# Side-chain replacements in a minibinder against PilT

A tryptophan flanked by a proline stands in a loop of the twitching motility protein PilT from Mycobacteriales. It belongs to a site that also holds tyrosines, leucines and many arginines, and that site is the target of a helical minibinder of 63 residues.

Target sequence: MVGYVDVRAYAELNEFVELQARGLTVRRPFRSHQTVKDVLEAMGIPHTEVDLILVNGDPADFSYRPVAGDRIAAYPMFEALDIGSTARLRPAPLRNPRFVVDVNLGQLARLLRLLGFDTRWSSAADDPTLADISLGEQRILLTRDRGLLKRRAITHGLFVHSQHPEEQALEVLRRLDLNGRLAPLSRCLRCNGELAAVSKDEVIGQLEPLTRRYYESFSRCFGCGRIYWPGSHHARLVRLVERLRDQLTTST

Starting binder sequence: DEELEKRVEDAFKRILRAVASESEKMMEQADGEAGKEKIDKLFKILHEATNDLRSEVHNALFR

The structures and binding outcomes described here are all predictions, with no laboratory measurement behind them. Each round makes one or more replacements in the parent, meaning the best design so far, and compares the variant with it.

## Round 1: N51L

Asn51, on the binder's second helix, only grazes the target's Trp229. It is replaced by leucine, which is similar in size but nonpolar.

Computed binding goes down, and the parent is kept. The variant cannot be placed reliably on the target, so there are no new contacts to explain the result. The position may need a polar group even though it lies beside an aromatic ring.

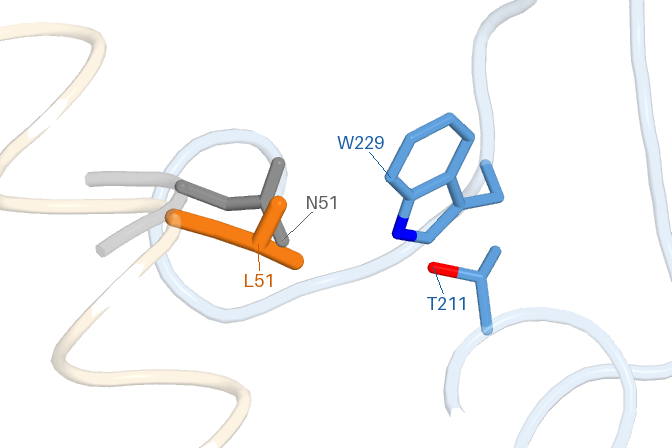
N51L beside target Thr211 and Trp229, with the old side chain in gray, the new one in orange and target residues in blue. Here and below, any dashes link polar atoms that lie close in one sampled model; the text goes by what most predictions agree on, which may be fewer bonds.

## Round 2: L16P

Leu16, on the binder's first helix, rests against the target's Glu208. Proline takes its place.

The predicted effect is strongly negative, and Leu16 stays. No dependable bound arrangement emerges. Proline lacks the backbone NH that a helix uses for hydrogen bonding, so it may distort the helix at this point as well as removing the leucine's packing.

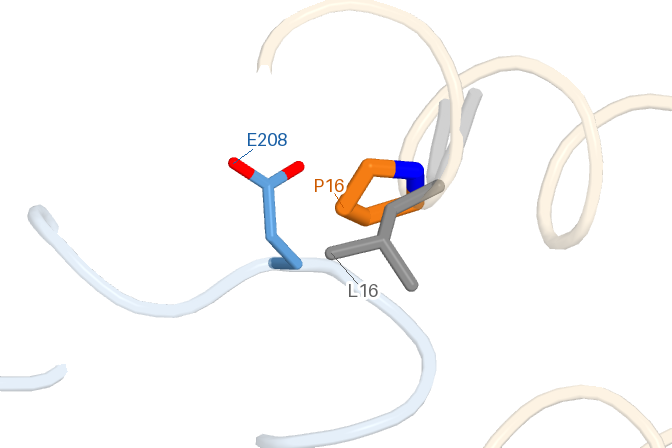
L16P near target Glu208, with the variant superimposed on the parent's pose.

## Round 3: E48D

The binder's Glu48, on the second helix, forms a hydrogen bond with target Tyr215. Aspartate keeps the charge on a side chain one carbon shorter.

This replacement is expected to help, and the variant becomes the parent. Asp48 retains the bond to Tyr215, binder Lys44 now bonds to the same tyrosine, and binder Asn51 settles against target Trp229. Binder Glu9 loses its salt bridge to target Arg226. The shorter acid probably lets this stretch of helix fit the target more closely.

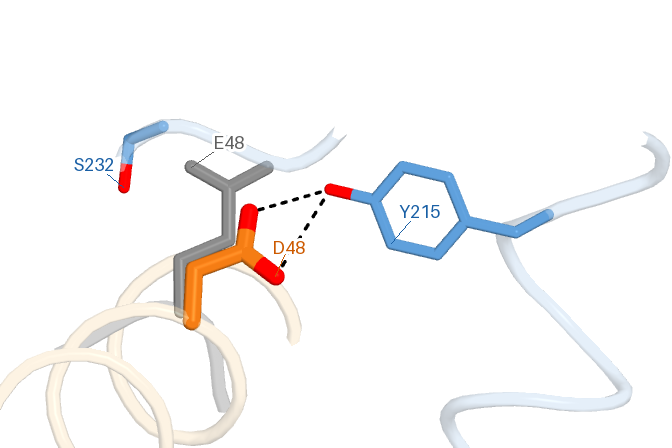
E48D with target Tyr215 and Ser232.

## Round 4: R63G

Arg63 ends the binder chain just beyond the second helix, in faint contact with target Gly106 and Trp121. Glycine removes its side chain altogether.

Computed binding is essentially unchanged, so the parent stands. Gly63 still brushes Trp121. Binder His47 gains a hydrogen bond to the backbone of target Thr211, while binder Asn51 slips off target Trp229. The arginine appears to contribute little.

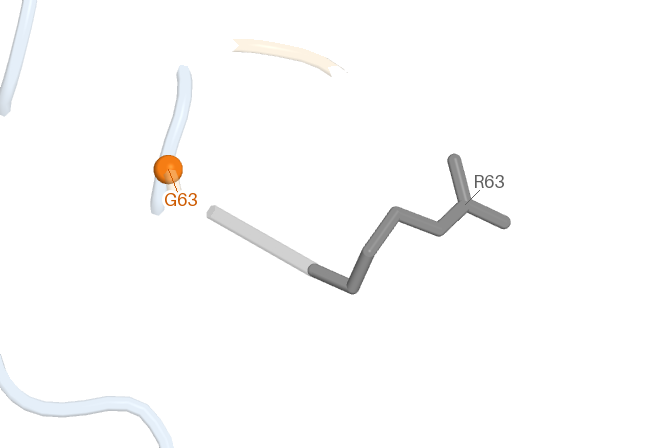
R63G with the parent superimposed on the variant's pose and no target residue near enough to draw.

## Round 5: S23Y

Ser23, on the binder's first helix, scarcely reaches target Leu210. It is exchanged for the much larger tyrosine.

Computed binding goes up, and Tyr23 is carried forward. Its ring lies against target Leu210 and Arg213, and it forms a hydrogen bond with that arginine. The likely gain comes from covering surface that serine is too small to reach: an aromatic ring suits both a leucine and the long side chain of an arginine.

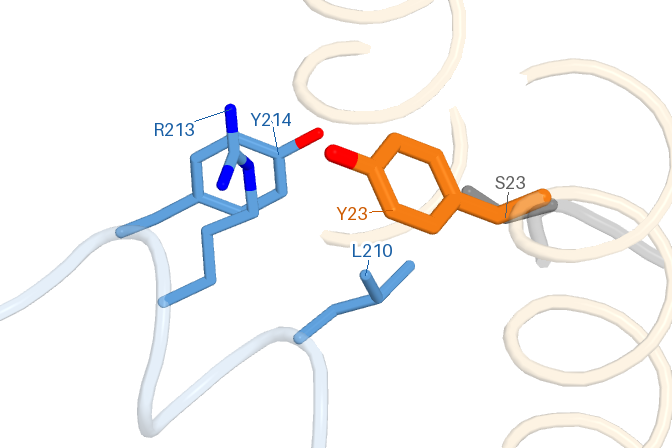
S23Y with target Leu210, Arg213 and Tyr214.

## Round 6: Y23K, K41A, S55E and N59D

In the parent, Tyr23 covers target Leu210 and Arg213. On the second helix, Lys41 has no lasting contact with the target, Ser55 rests on target His233, and Asn59 forms hydrogen bonds with target Gln107 and Arg110.

Taken together, the replacements have a neutral predicted effect, and none is retained. Lys23 still touches Leu210 and bonds to target Tyr214, but brings a positive charge close to Arg213. Asp59 forms a salt bridge with Arg110, Glu55 stays on His233, and Ala41 remains off the interface. Favorable and unfavorable changes may cancel, but their separate effects cannot be read from this variant.

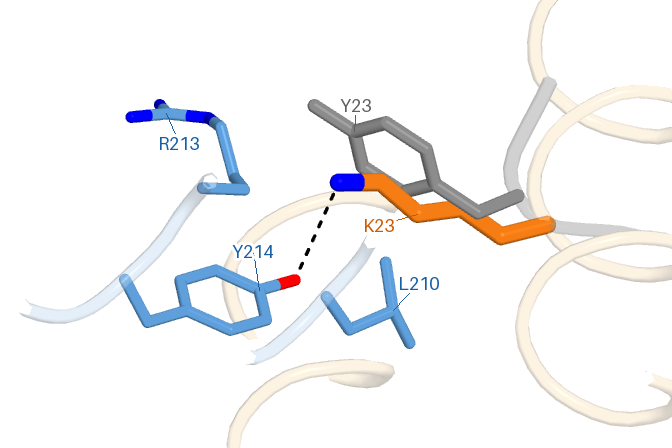
Y23K with target Leu210, Arg213 and Tyr214.

## Round 7: D52L

Asp52, on the binder's second helix, forms hydrogen bonds with target Ser232 and the backbone of His233, and a salt bridge with target Arg236. Leucine has a similar branched shape and no charge.

The replacement is expected to hurt, and the parent keeps Asp52. Leu52 lies against His233 and Arg236 but makes none of the polar bonds, and binder His47, Asn51 and Phe62 each lose some packing. Nonpolar contact seems a poor substitute for a carboxylate among these hydrogen bond donors.

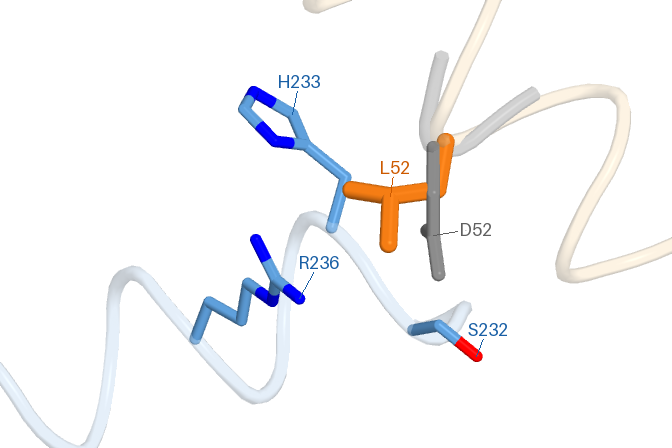
D52L with target Ser232, His233 and Arg236.

## Round 8: V19L, S55E and N59F

Val19, on the binder's first helix, lightly touches target Leu210. Binder Ser55 rests on target His233, and binder Asn59 bonds to target Gln107 and Arg110. Each receives a larger side chain.

The predicted effect is positive, and all three replacements enter the parent. Glu55 adds a salt bridge to target Arg190, Phe59 lies across target Arg110 and Leu189, and Leu19 still only grazes Leu210. Binder His47 gains contact with target Tyr215 and Trp229, while binder Phe62 leaves target Gly106 and Trp121. Both the charge pairing and the added packing are plausible causes, but no single replacement can take the credit.

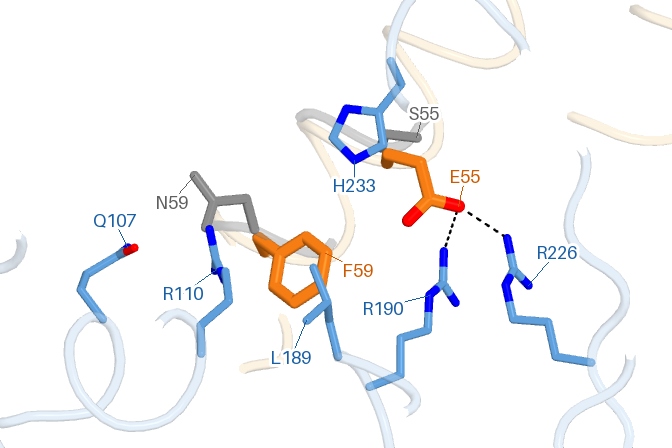
N59F and S55E among target Gln107, Arg110, Leu189, Arg190, Arg226 and His233.

## Round 9: E56D

Glu56, on the binder's second helix, makes no consistent contact with the target. It is shortened to aspartate.

Computed binding holds about level, and the parent is unchanged. Asp56 does form a salt bridge with target Arg236. An exposed charge pair often gains little over the same charges in water, which may be the case here.

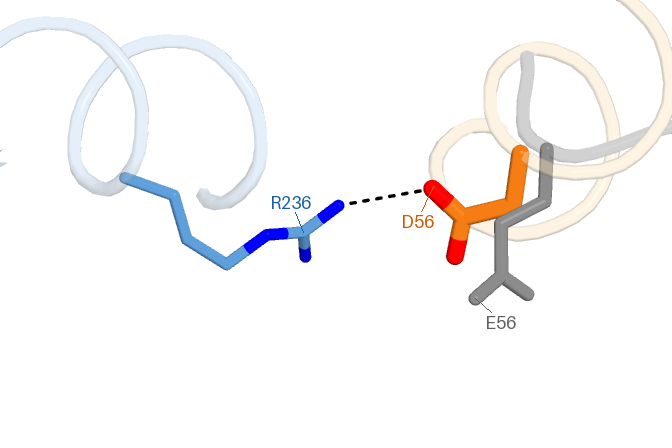
E56D with target Arg236.

## Round 10: R17P, Y23F, E56D and R63F

On the binder's first helix, Arg17 forms a salt bridge with target Glu208, and Tyr23 contacts target Leu210 and Arg213. Binder Glu56 has no steady partner. The terminal Arg63 now rests on target Trp121, near the like charge of target Arg110.

With these four replacements computed binding goes up, and the variant becomes the parent. Pro17 sits against Glu208, Phe23 keeps the ring contacts without the hydrogen bond, and Asp56 pairs with target Arg236. Phe63 fits against target Gly106, Trp121 and Arg190. Binder Leu19 also closes on Leu210, and binder Phe59 reaches Arg190.

Trading a repelled charge for an aromatic ring at position 63 is a reasonable explanation, although no variant isolates it. Proline is accommodated at position 17 in this combination, so its cost at position 16 seems to depend on the exact location.

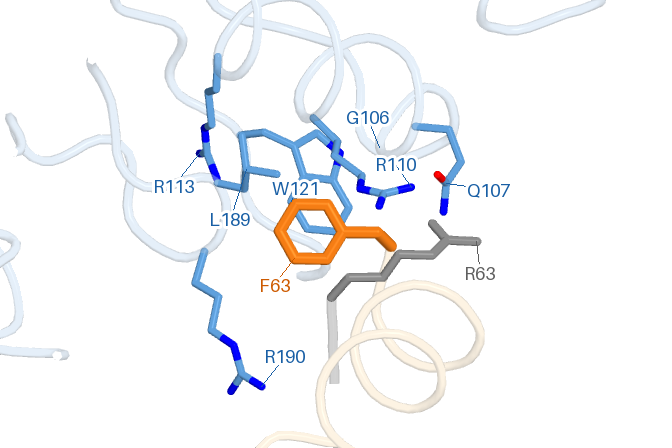
R63F among target Gly106, Gln107, Arg110, Arg113, Trp121, Leu189 and Arg190.

## Round 11: E9L

Glu9, early in the binder's first helix, forms a salt bridge with target Arg190. Leucine removes the charge.

Computed binding goes down sharply, and Glu9 is retained. Leu9 finds no stable partner on the target. Farther away, binder Phe43 loses target Leu210, and binder His47 loses target Tyr215 and the backbone of Thr211. New bonds from binder Glu55 to target Arg226 and from binder His58 to Arg190 do not compensate. The acid probably anchors the first helix to this positive patch and helps to orient the whole binder.

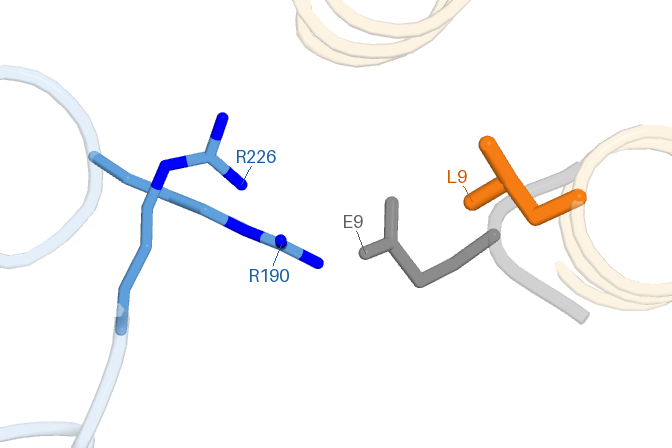
E9L with target Arg190 and Arg226.

## Round 12: F23Y

The binder's Phe23 lies against target Leu210 and Arg213. Tyrosine restores the ring's hydroxyl group.

The predicted effect is negligible, and Phe23 stays. Tyr23 packs in the same way and regains the hydrogen bond to Arg213. Since that bond makes no evident difference, the gain in round 5 most likely comes from the ring itself.

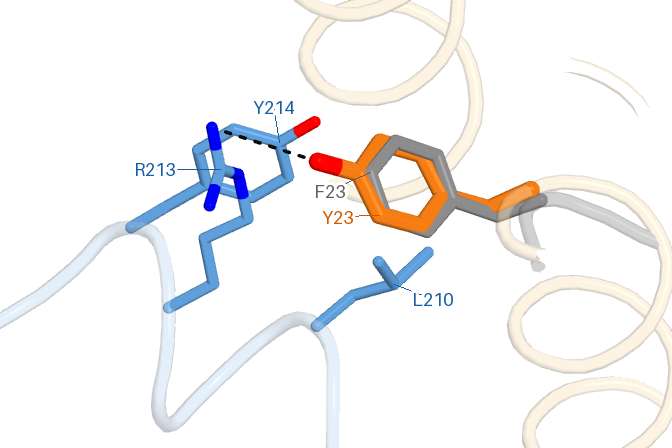
F23Y with target Leu210, Arg213 and Tyr214.

## Round 13: L16F

Binder Leu16, still resting on target Glu208, is replaced by the bulkier phenylalanine.

This is expected neither to help nor to hurt, and the parent keeps leucine. Phe16 maintains the contact with Glu208, although binder Leu19 and His47 lose some of theirs. The position appears to accept large nonpolar side chains of different shapes.

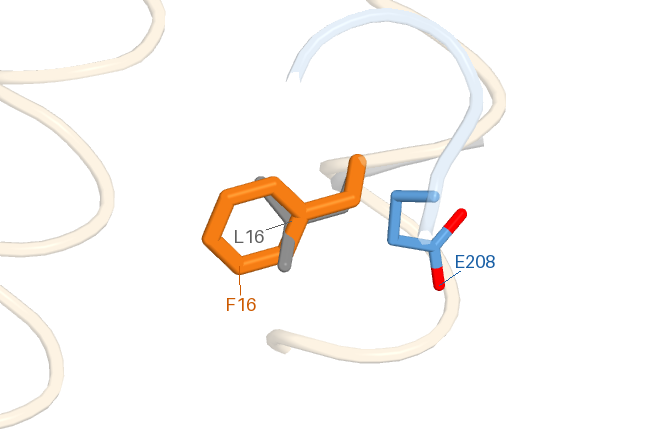
L16F with target Glu208.

## Round 14: L16D

The same leucine, in contact with target Glu208, now becomes aspartate.

The predicted effect is large and negative, so Leu16 again remains. The variant has no trustworthy placement on the target. A carboxylate here would probably repel Glu208, and aspartate is also a poor helix former. Taken with the proline and phenylalanine variants, this suggests that position 16 needs nonpolar bulk compatible with a helix.

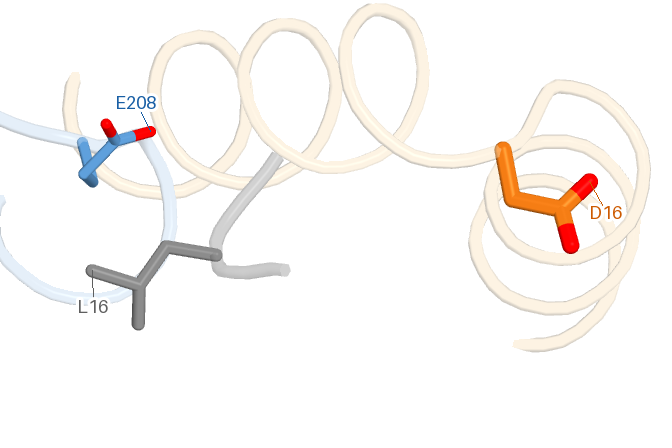
L16D near target Glu208, with the variant superimposed on the parent's pose.

## Round 15: F59A

Phe59, near the end of the binder's second helix, contacts target Arg110, Leu189 and Arg190, and its backbone forms a hydrogen bond with target Gln107. Alanine removes the ring.

Computed binding hardly moves, and the parent is kept. Ala59 preserves the backbone bond and still touches Arg110, which binder Phe63 now also reaches. Despite its broad contact, the ring at position 59 seems dispensable in this parent, perhaps because Phe63 partly covers for it.

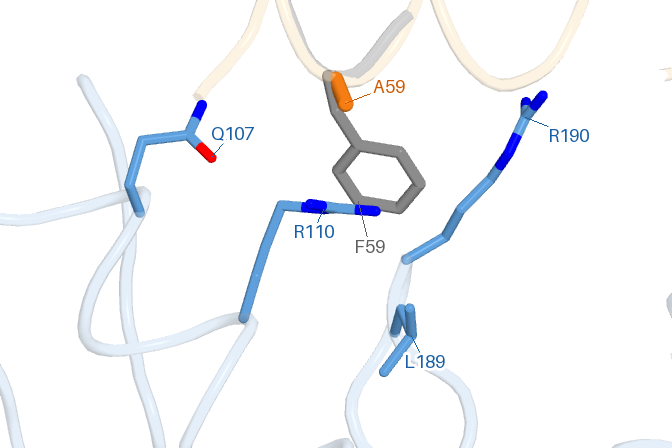
F59A with target Gln107, Arg110, Leu189 and Arg190.

## The resulting design and what PilT favors

The best design is the variant from round 10, whose predicted binding is far better than that of the start. It carries R17P, V19L, S23F, E48D, S55E, E56D, N59F and R63F, and its interface is modelled with confidence.

Final binder sequence: DEELEKRVEDAFKRILPALASEFEKMMEQADGEAGKEKIDKLFKILHDATNDLREDVHFALFF

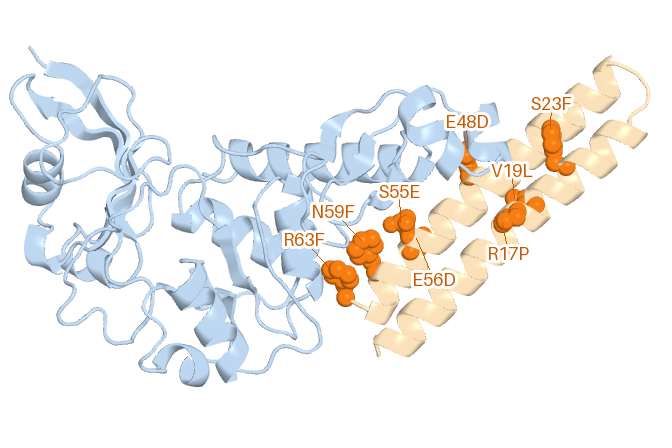
The final complex, with the target in pale blue, the binder in pale orange and side chains that differ from the start as orange spheres.

The predictions favor acids at particular binder positions: glutamate at 9 facing target Arg190, aspartate at 52 against target Ser232 and His233, and aspartate over glutamate at 48 beside target Tyr215. A salt bridge alone is no guarantee of a gain, as the one from position 56 shows. In the middle of the second helix, binder Asp40, Lys44 and His47 hold the target stretch from Leu210 to Tyr215, although no replacement tests them.

On the first helix, the predictions favor a large nonpolar residue at 16 against target Glu208 and an aromatic ring at 23 over target Leu210 and Arg213, with or without a hydroxyl. Glutamate at 55 and phenylalanine at 63 belong to favorable combinations, but their individual worth is uncertain, and position 59 tolerates a small side chain. The changes to avoid, according to these models, are proline or aspartate at 16 and leucine in place of the polar residues at 9, 51 and 52.